Scientist: A phenylalanine on a helix, flanked by basic side chains, marks our site on small ribosomal subunit protein bS18. The binder is a nanobody, numbered sequentially along its chain.

The target sequence is: MAAKPFFRRRKTDPFEGENAPKIDYKDTRLLQRYISERGKIVPSRITAVGAKNQRALAKAIKRARFLALLPYAVK

The starting design is: QVQLQESGGGLVQAGGSLRLSCAASAASLRNFNMGWYRQAPGKERAAAAAAFPRGQRWAADSVKGRFTISRDNAKNTVYLQMNSLKPEDTAVYYCAAEPIRGPNRIYWGQGTQVTVSS

The predicted pose of the binder on its target:
């Protein structure tokens, strides 16, 4: 295989900017993208979610679970 | 550990109204996500309405526009105003509380029966 460039790019906060999705406890498809298979919220160092939005994400997930819109899965 | 006591259930005609109350003790409700669940015979318990801090509210599509949840933090009480009741609203209604911080643990009341006749 020929030599290929290797790069690693840090994402910007996916919830900031003009076209950013809203953090909404009713949007379970969005929330599930930020939950690991063990049911923990994916760390912000991986997702680049800023501290404010990380707190909002945790709150939304907890509310979705309270409403039984998301499971309390623990593996 | 919060303790919850429901009241206000009973028998009502279709089209009628009831107001359920859930009095809390041993903890302040301002620190809880609050909700009303219901369980009809042979069905799983399902969330009907919820009140989150700062006045945010949720209602299931089946009751939206008919049921209104409210809370009175000074009286440490949550209410469910049920209007335009239908026979399919017949169920045991449970008050539910989940601490906004800490483990995902739901505290339940004993339940109150609501029966809606045709």

Colleague: That residue is the target's Phe66, and the binder's Asn33, Phe52, Ala96, Glu98 and Ile106 gather around it. However plausible, these structures and binding outcomes are all computed, not measured.

Scientist: Does the first trial, N33Y with G102D, cost us any binding?

Colleague: Yes, the predicted loss is large. Originally Asn33 rests on the target's Phe66, and the Gly102 backbone hydrogen-bonds to target Lys62. The variant has no reliable placement, so its contacts are unknown, though tyrosine may crowd Phe66.

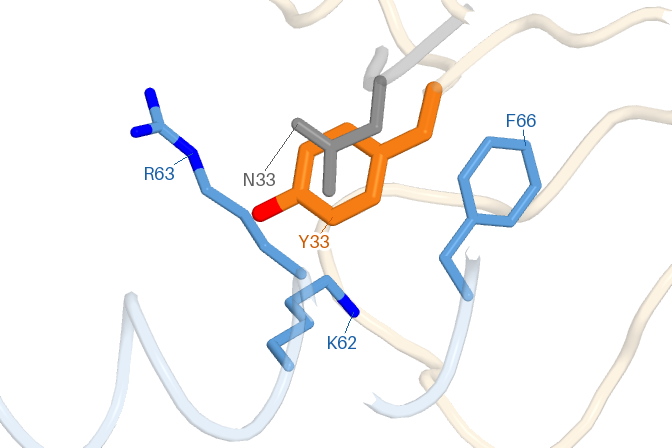
N33Y beside target Lys62, Arg63 and Phe66, with the old side chain gray, the new one orange and target residues blue. In every panel, a dashed line is a polar contact in that particular model; the text follows the consensus of the predictions, so the two can differ.

Scientist: Tell me whether F52H, R57K and I106V hurt or help.

Colleague: They hurt predicted binding badly, leaving no dependable pose. Phe52 lies against the target's Tyr25, Arg63, Phe66 and Leu67, Ile106 meets Phe66, and Arg57 only grazes Tyr25. A smaller, more polar histidine probably covers that broad patch poorly.

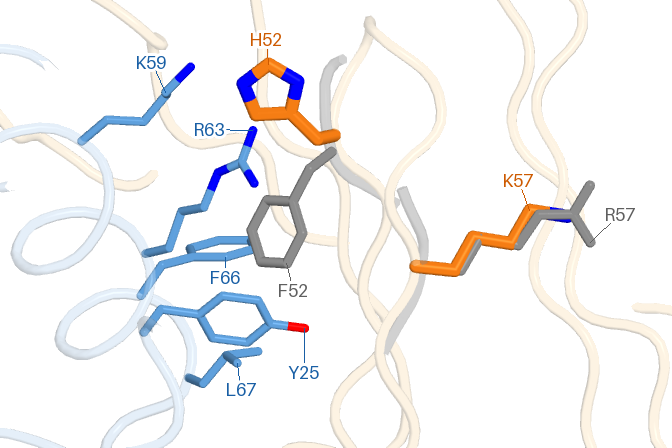
F52H and R57K, overlaid on the earlier pose, near target Tyr25, Arg63, Phe66 and Leu67.

Scientist: Do W58L and I100P weaken or strengthen the grip?

Colleague: They weaken the modelled grip greatly, and the pose becomes uncertain. Trp58 covers the target's Tyr25, Lys26 and Leu67, while Ile100 hardly reaches Lys62. Leucine may offer too little surface, or proline may distort CDR3.

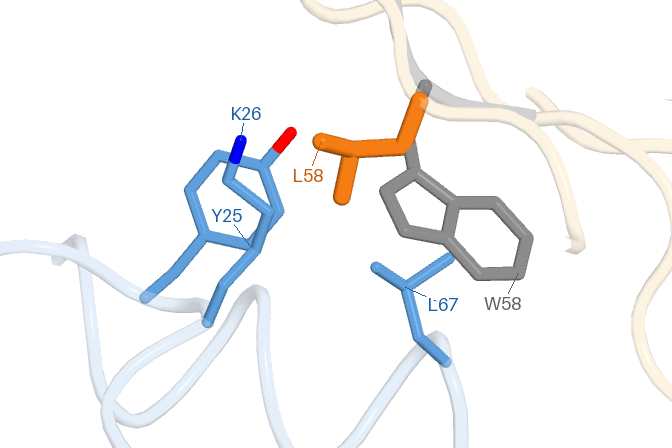
W58L, overlaid on the earlier pose, near target Tyr25, Lys26 and Leu67.

Scientist: Is there a cost to E98K, R101G and P103D?

Colleague: Yes, a heavy one is predicted, with no clear docking. Glu98 touches the target's Phe66 and forms a salt bridge with its Lys62, which Arg101 and Pro103 merely brush. Reversing the charge at 98 plausibly turns attraction into repulsion.

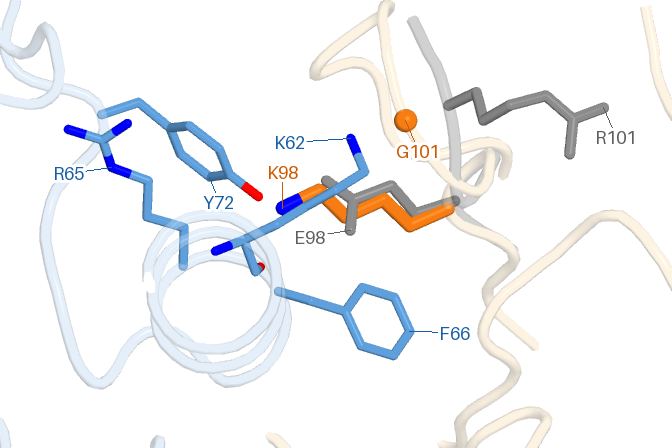
E98K and R101G, overlaid on the earlier pose, near target Lys62 and Phe66.

Scientist: Do N33D, M34Y and F52D help or hurt?

Colleague: They hurt severely in the prediction, and no trustworthy pose emerges. Asn33 contacts the target's Phe66, and Met34 scarcely does. I suspect F52D, which puts a charge where a ring meets largely hydrophobic surface, but the substitutions arrive together.

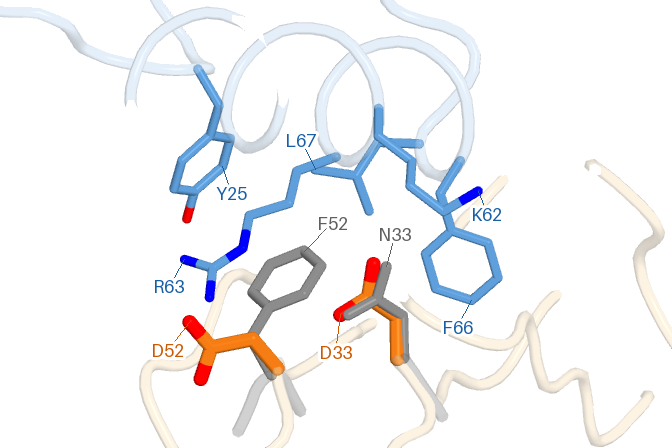
F52D and N33D, overlaid on the earlier pose, near target Tyr25, Arg63, Phe66 and Leu67.

Scientist: Is the grip weaker or stronger with G35Q, F52L and G102T?

Colleague: Much weaker, as computed, with the placement unresolved. Gly35 sits just at the edge of target Phe66, so glutamine may not fit. Leucine also removes the ring at 52, and threonine could disturb the Gly102 backbone bond to target Lys62.

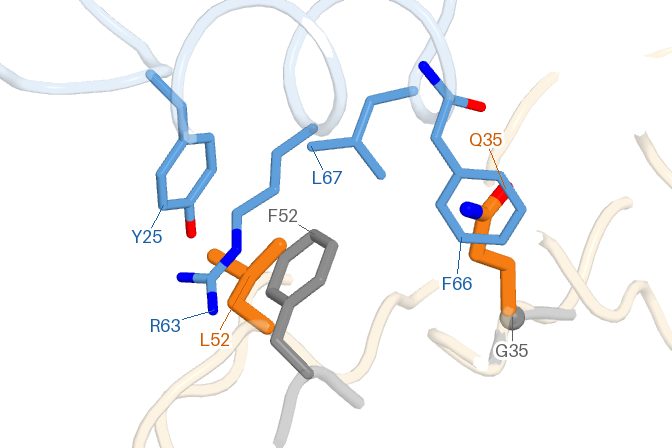
F52L and G35Q, overlaid on the earlier pose, near target Tyr25, Phe66 and Leu67.

Scientist: Do we lose anything with E98K and N104D?

Colleague: Yes, predicted binding falls sharply, and the new contacts cannot be assigned. Glu98 and Asn104 both hold the target's Lys62, and Asn104 also leans on its Tyr72. Suspicion again falls on E98K, and the new acid at 104 does not rescue it.

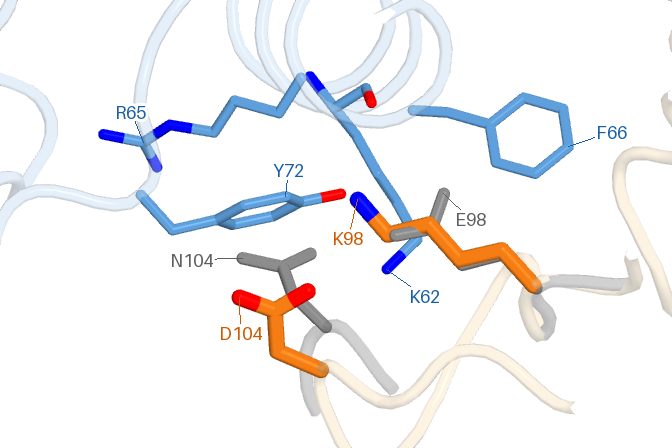
E98K and N104D, overlaid on the earlier pose, near target Lys62, Phe66 and Tyr72.

Scientist: Say whether A96G, R101S and I106E hurt or help.

Colleague: They hurt modelled binding greatly, leaving no settled pose. Ala96 and Ile106 both touch the target's Phe66, whereas Arg101 is peripheral. Trimming one hydrophobic neighbour and charging the other probably spoils the ring's surroundings.

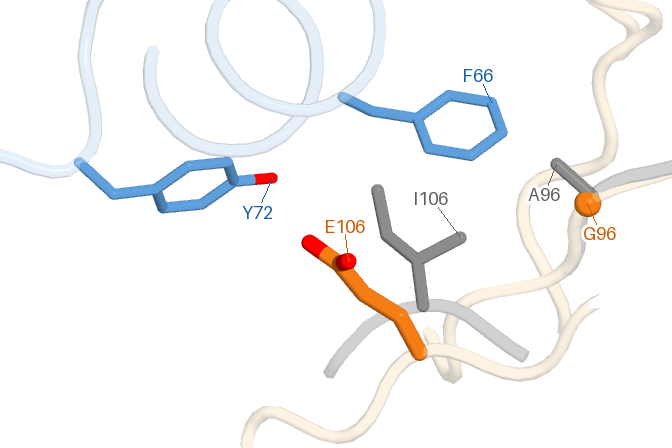
I106E and A96G, overlaid on the earlier pose, near target Phe66 and Tyr72.

Scientist: Would G35T, R101S and N104D loosen or tighten the grip?

Colleague: They are expected to loosen it drastically, with no credible placement. Threonine may crowd the target's Phe66 where glycine leaves room, and aspartate may alter how position 104 meets target Lys62 and Tyr72. The starting design remains the best design so far.

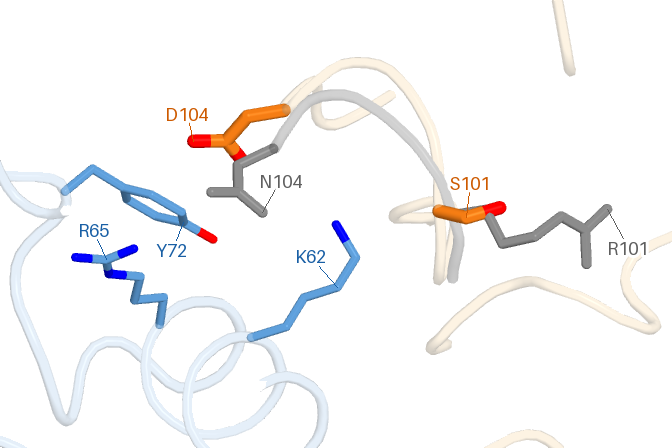
N104D and R101S, overlaid on the earlier pose, near target Lys62, Arg65 and Tyr72.

Scientist: Do F52W, W58Y and A96L cost us binding?

Colleague: No, predicted binding improves, and all three carry forward. Trp52 lies on the target's Tyr25, Arg63 and Leu67 but gives up Phe66. Tyr58 keeps the partners of Trp58, and Leu96 meets Phe66 with a larger hydrophobic side chain.

The binder's Ala50 now reaches Phe66 too, and its Tyr37 gains a hydrogen bond to the backbone of target Ala68. Fuller packing may outweigh two drawbacks: Gly102 loses its bond to target Lys62, and binder Lys64 approaches the like-charged target Lys26.

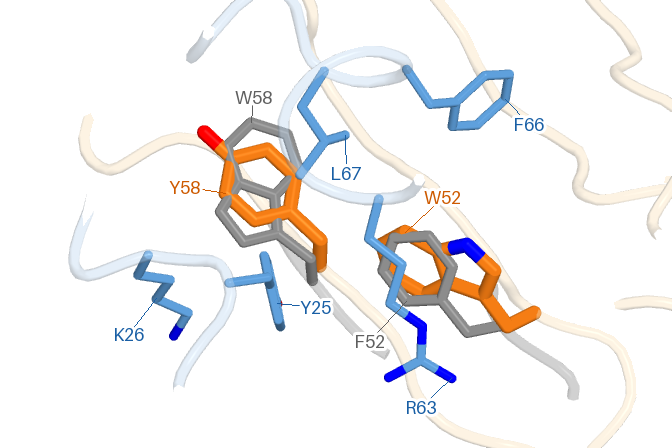
F52W and W58Y near target Tyr25, Lys26, Arg63, Phe66 and Leu67.

Scientist: On that design, do A97V and G102R hurt or help?

Colleague: Neither. Computed binding is about the same, so they are not kept. Position 97 still only skims the target's Phe66, and Arg102 finds no lasting partner where glycine grazes target Lys62. Ile106 slips off Phe66 without evident penalty.

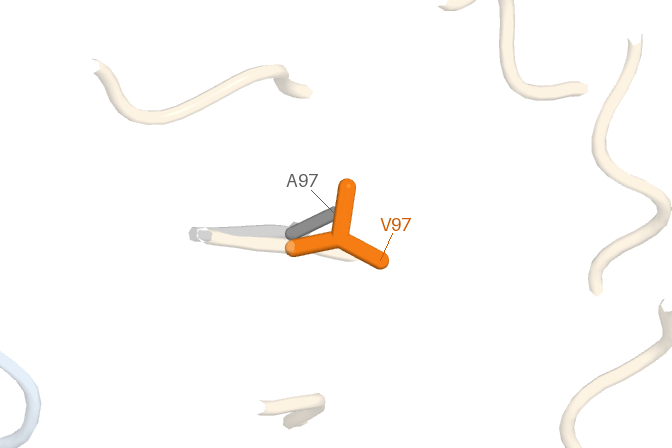
A97V, with no target residue close enough to draw.

Scientist: Do G35D, I100N and I106V weaken or strengthen the grip?

Colleague: They weaken the predicted grip severely, and the pose is no longer reliable. Ile100 makes little contact, but Gly35 and Ile106 both border the target's Phe66. Aspartate may force bulk and charge into a tight space, while valine shortens a packing side chain.

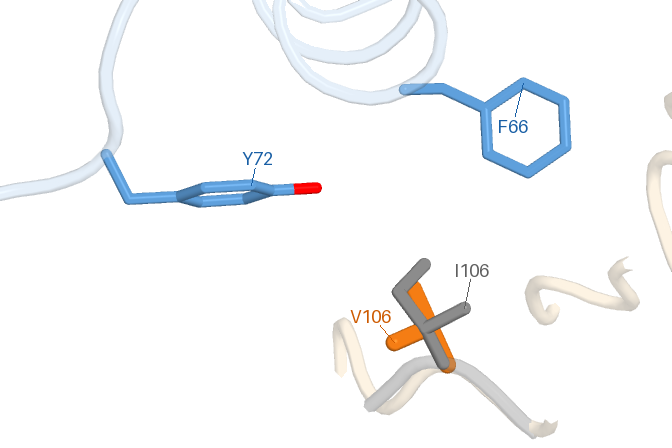
I106V, overlaid on the earlier pose, near target Phe66 and Tyr72.

Scientist: Is there a price for M34Y and I100E?

Colleague: No, modelled binding roughly holds, though neither is adopted. Before and after, these positions only brush the target's Phe66 and Lys62, respectively. Glu100 forms no salt bridge, and binder Lys64 parting from target Lys26 brings no clear gain.

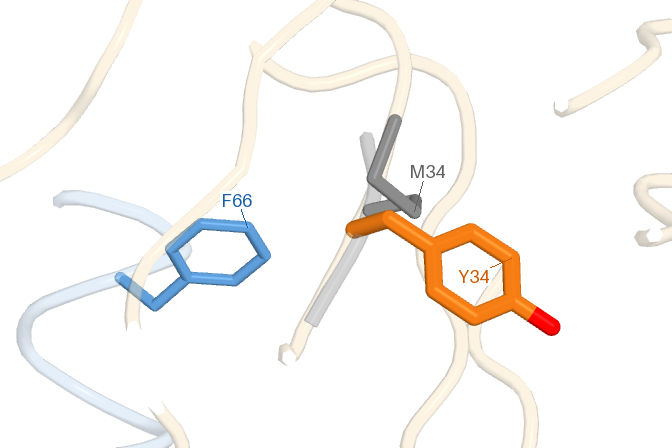
M34Y near target Phe66.

Scientist: Tell me whether R54D and I100V help or hurt.

Colleague: They help predicted binding, and both join the best design so far. Arg54 has no stable partner, whereas Asp54 forms a salt bridge with the target's Arg63. Val100 stays marginal, like isoleucine, and Trp52 picks up target Phe66. Offering an acid to a basic helix is the likelier explanation, although it is not tested alone.

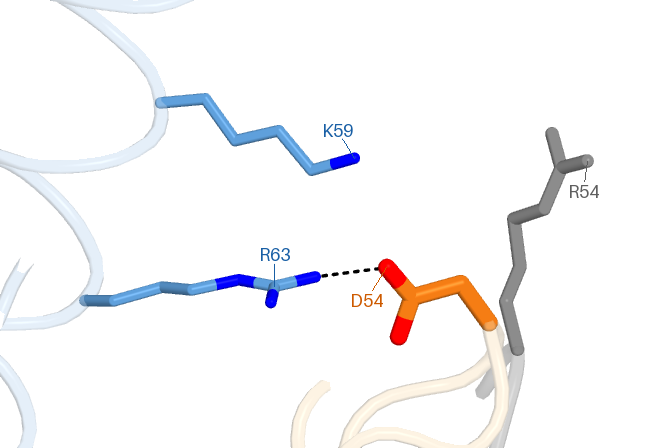
R54D near target Lys59 and Arg63.

Scientist: Do N33D, P53G and P99H loosen or tighten the grip?

Colleague: They tighten the computed grip, and all are retained. Asp33 draws back from the target's Phe66, position 53 still has no steady contact, and His99 preserves proline's backbone bond to target Lys62.

Trp52 gains a hydrogen bond to target Tyr25 and Gly102 regains its bond to Lys62, while Ala50 and Gln56 let go of target Phe66 and Arg63, respectively. Removing two prolines may let the loops settle differently, but no single substitution can claim the gain.

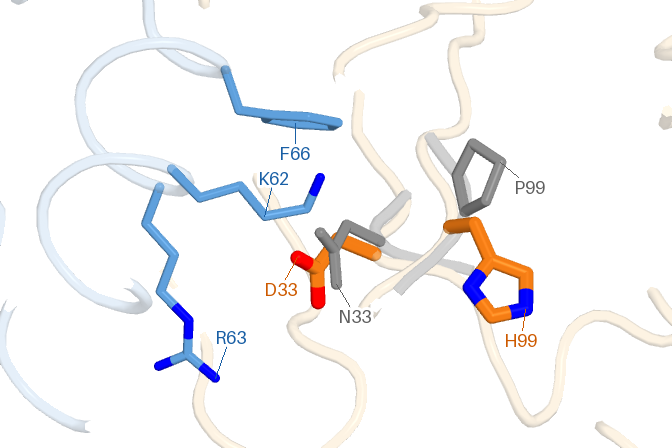
N33D and P99H near target Lys62, Arg63 and Phe66.

Scientist: Does going back with W52F and L96A cost anything?

Colleague: Yes, predicted binding drops. Phe52 loses tryptophan's hydrogen bond to the target's Tyr25 and its contact with Phe66, and Tyr37 releases target Ala68. Ala96 still touches Phe66, joined by binder Asp33 and Ile106, but that apparently cannot compensate. The larger pair stays.

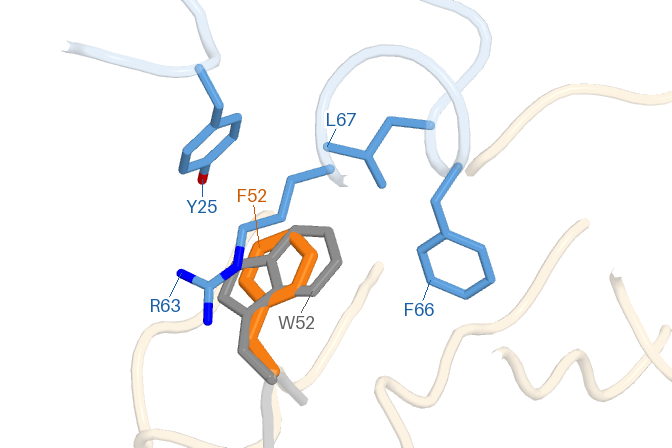
W52F near target Tyr25, Arg63, Phe66 and Leu67.

Scientist: Do G35Y, D54T and I106L hurt or help?

Colleague: They hurt expected binding greatly, with no convincing pose. In the best design so far, Asp54 bridges the target's Lys59 and Arg63, and Ile106 just grazes its Tyr72. Threonine lacks the charge for those bridges, and tyrosine at 35 may obstruct target Phe66.

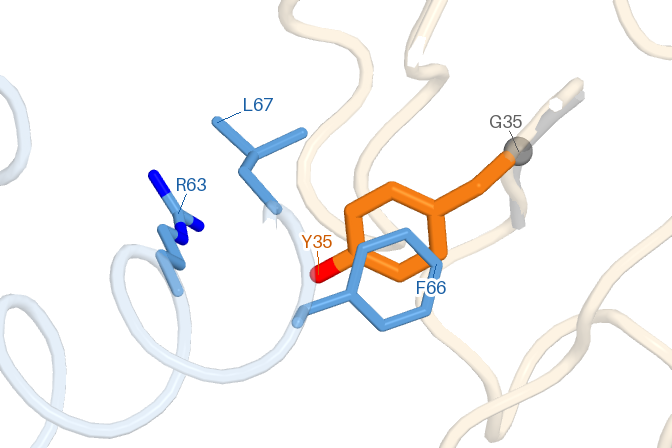
G35Y, overlaid on the earlier pose, near target Arg63, Phe66 and Leu67.

Scientist: Is the grip stronger or weaker with D54E, E98F and V100Y?

Colleague: Far weaker, by prediction. Glu54 keeps both bridges, Tyr100 gains packing against the target's Lys59, and Asp33 pairs with its Arg63. Phe98 lies against target Lys62, Arg63 and Phe66 but forfeits the Lys62 salt bridge, which packing may be unable to replace.

Other changes could contribute. Binder Arg101 nears target Arg55, and the binder's Tyr37, Tyr58 and Asn104 lose their respective contacts with Ala68, Lys26 and Tyr72.

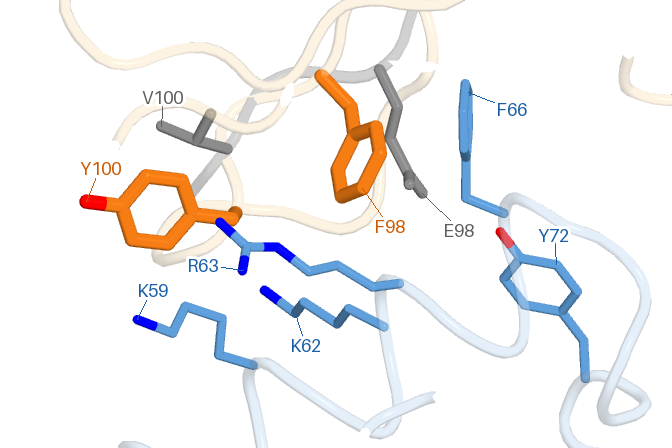
E98F and V100Y near target Lys59, Lys62, Arg63, Phe66 and Tyr72.

Scientist: Which design comes out best overall?

Colleague: The one carrying N33D, F52W, P53G, R54D, W58Y, A96L, P99H and I100V. It is predicted to bind far better than the start, with a confidently modelled interface.

Its sequence is: QVQLQESGGGLVQAGGSLRLSCAASAASLRNFDMGWYRQAPGKERAAAAAAWGDGQRYAADSVKGRFTISRDNAKNTVYLQMNSLKPEDTAVYYCLAEHVRGPNRIYWGQGTQVTVSS

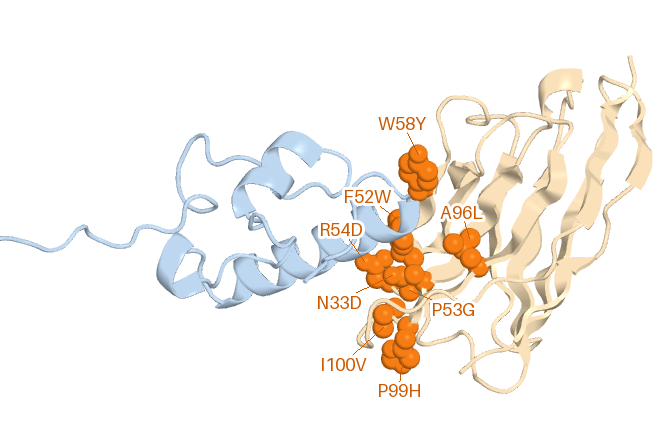
The whole final complex, target pale blue and binder pale orange, with side chains that differ from the start as orange spheres.

Scientist: So what does this target want from a binder?

Colleague: The predictions favor a hydrophobic centre with acidic partners alongside. Trp52 and Tyr58 provide aromatic cover for the target's Tyr25 and Leu67, with Ala47 also on Leu67. Leu96 and Trp52 meet target Phe66, while Tyr37 hydrogen-bonds to the target backbone at Phe66 and Ala68.

For the basic helix, they favor Asp54 facing target Lys59 and Arg63, and Glu98 facing target Lys62, supported by Asn104 and the backbone at 99 and 102.

They argue against replacing the binder's Gly35, putting a small or charged residue at 52, or losing the ring at 58 or the acid at 98. Each warning is an inference, since those substitutions always come in combination with others.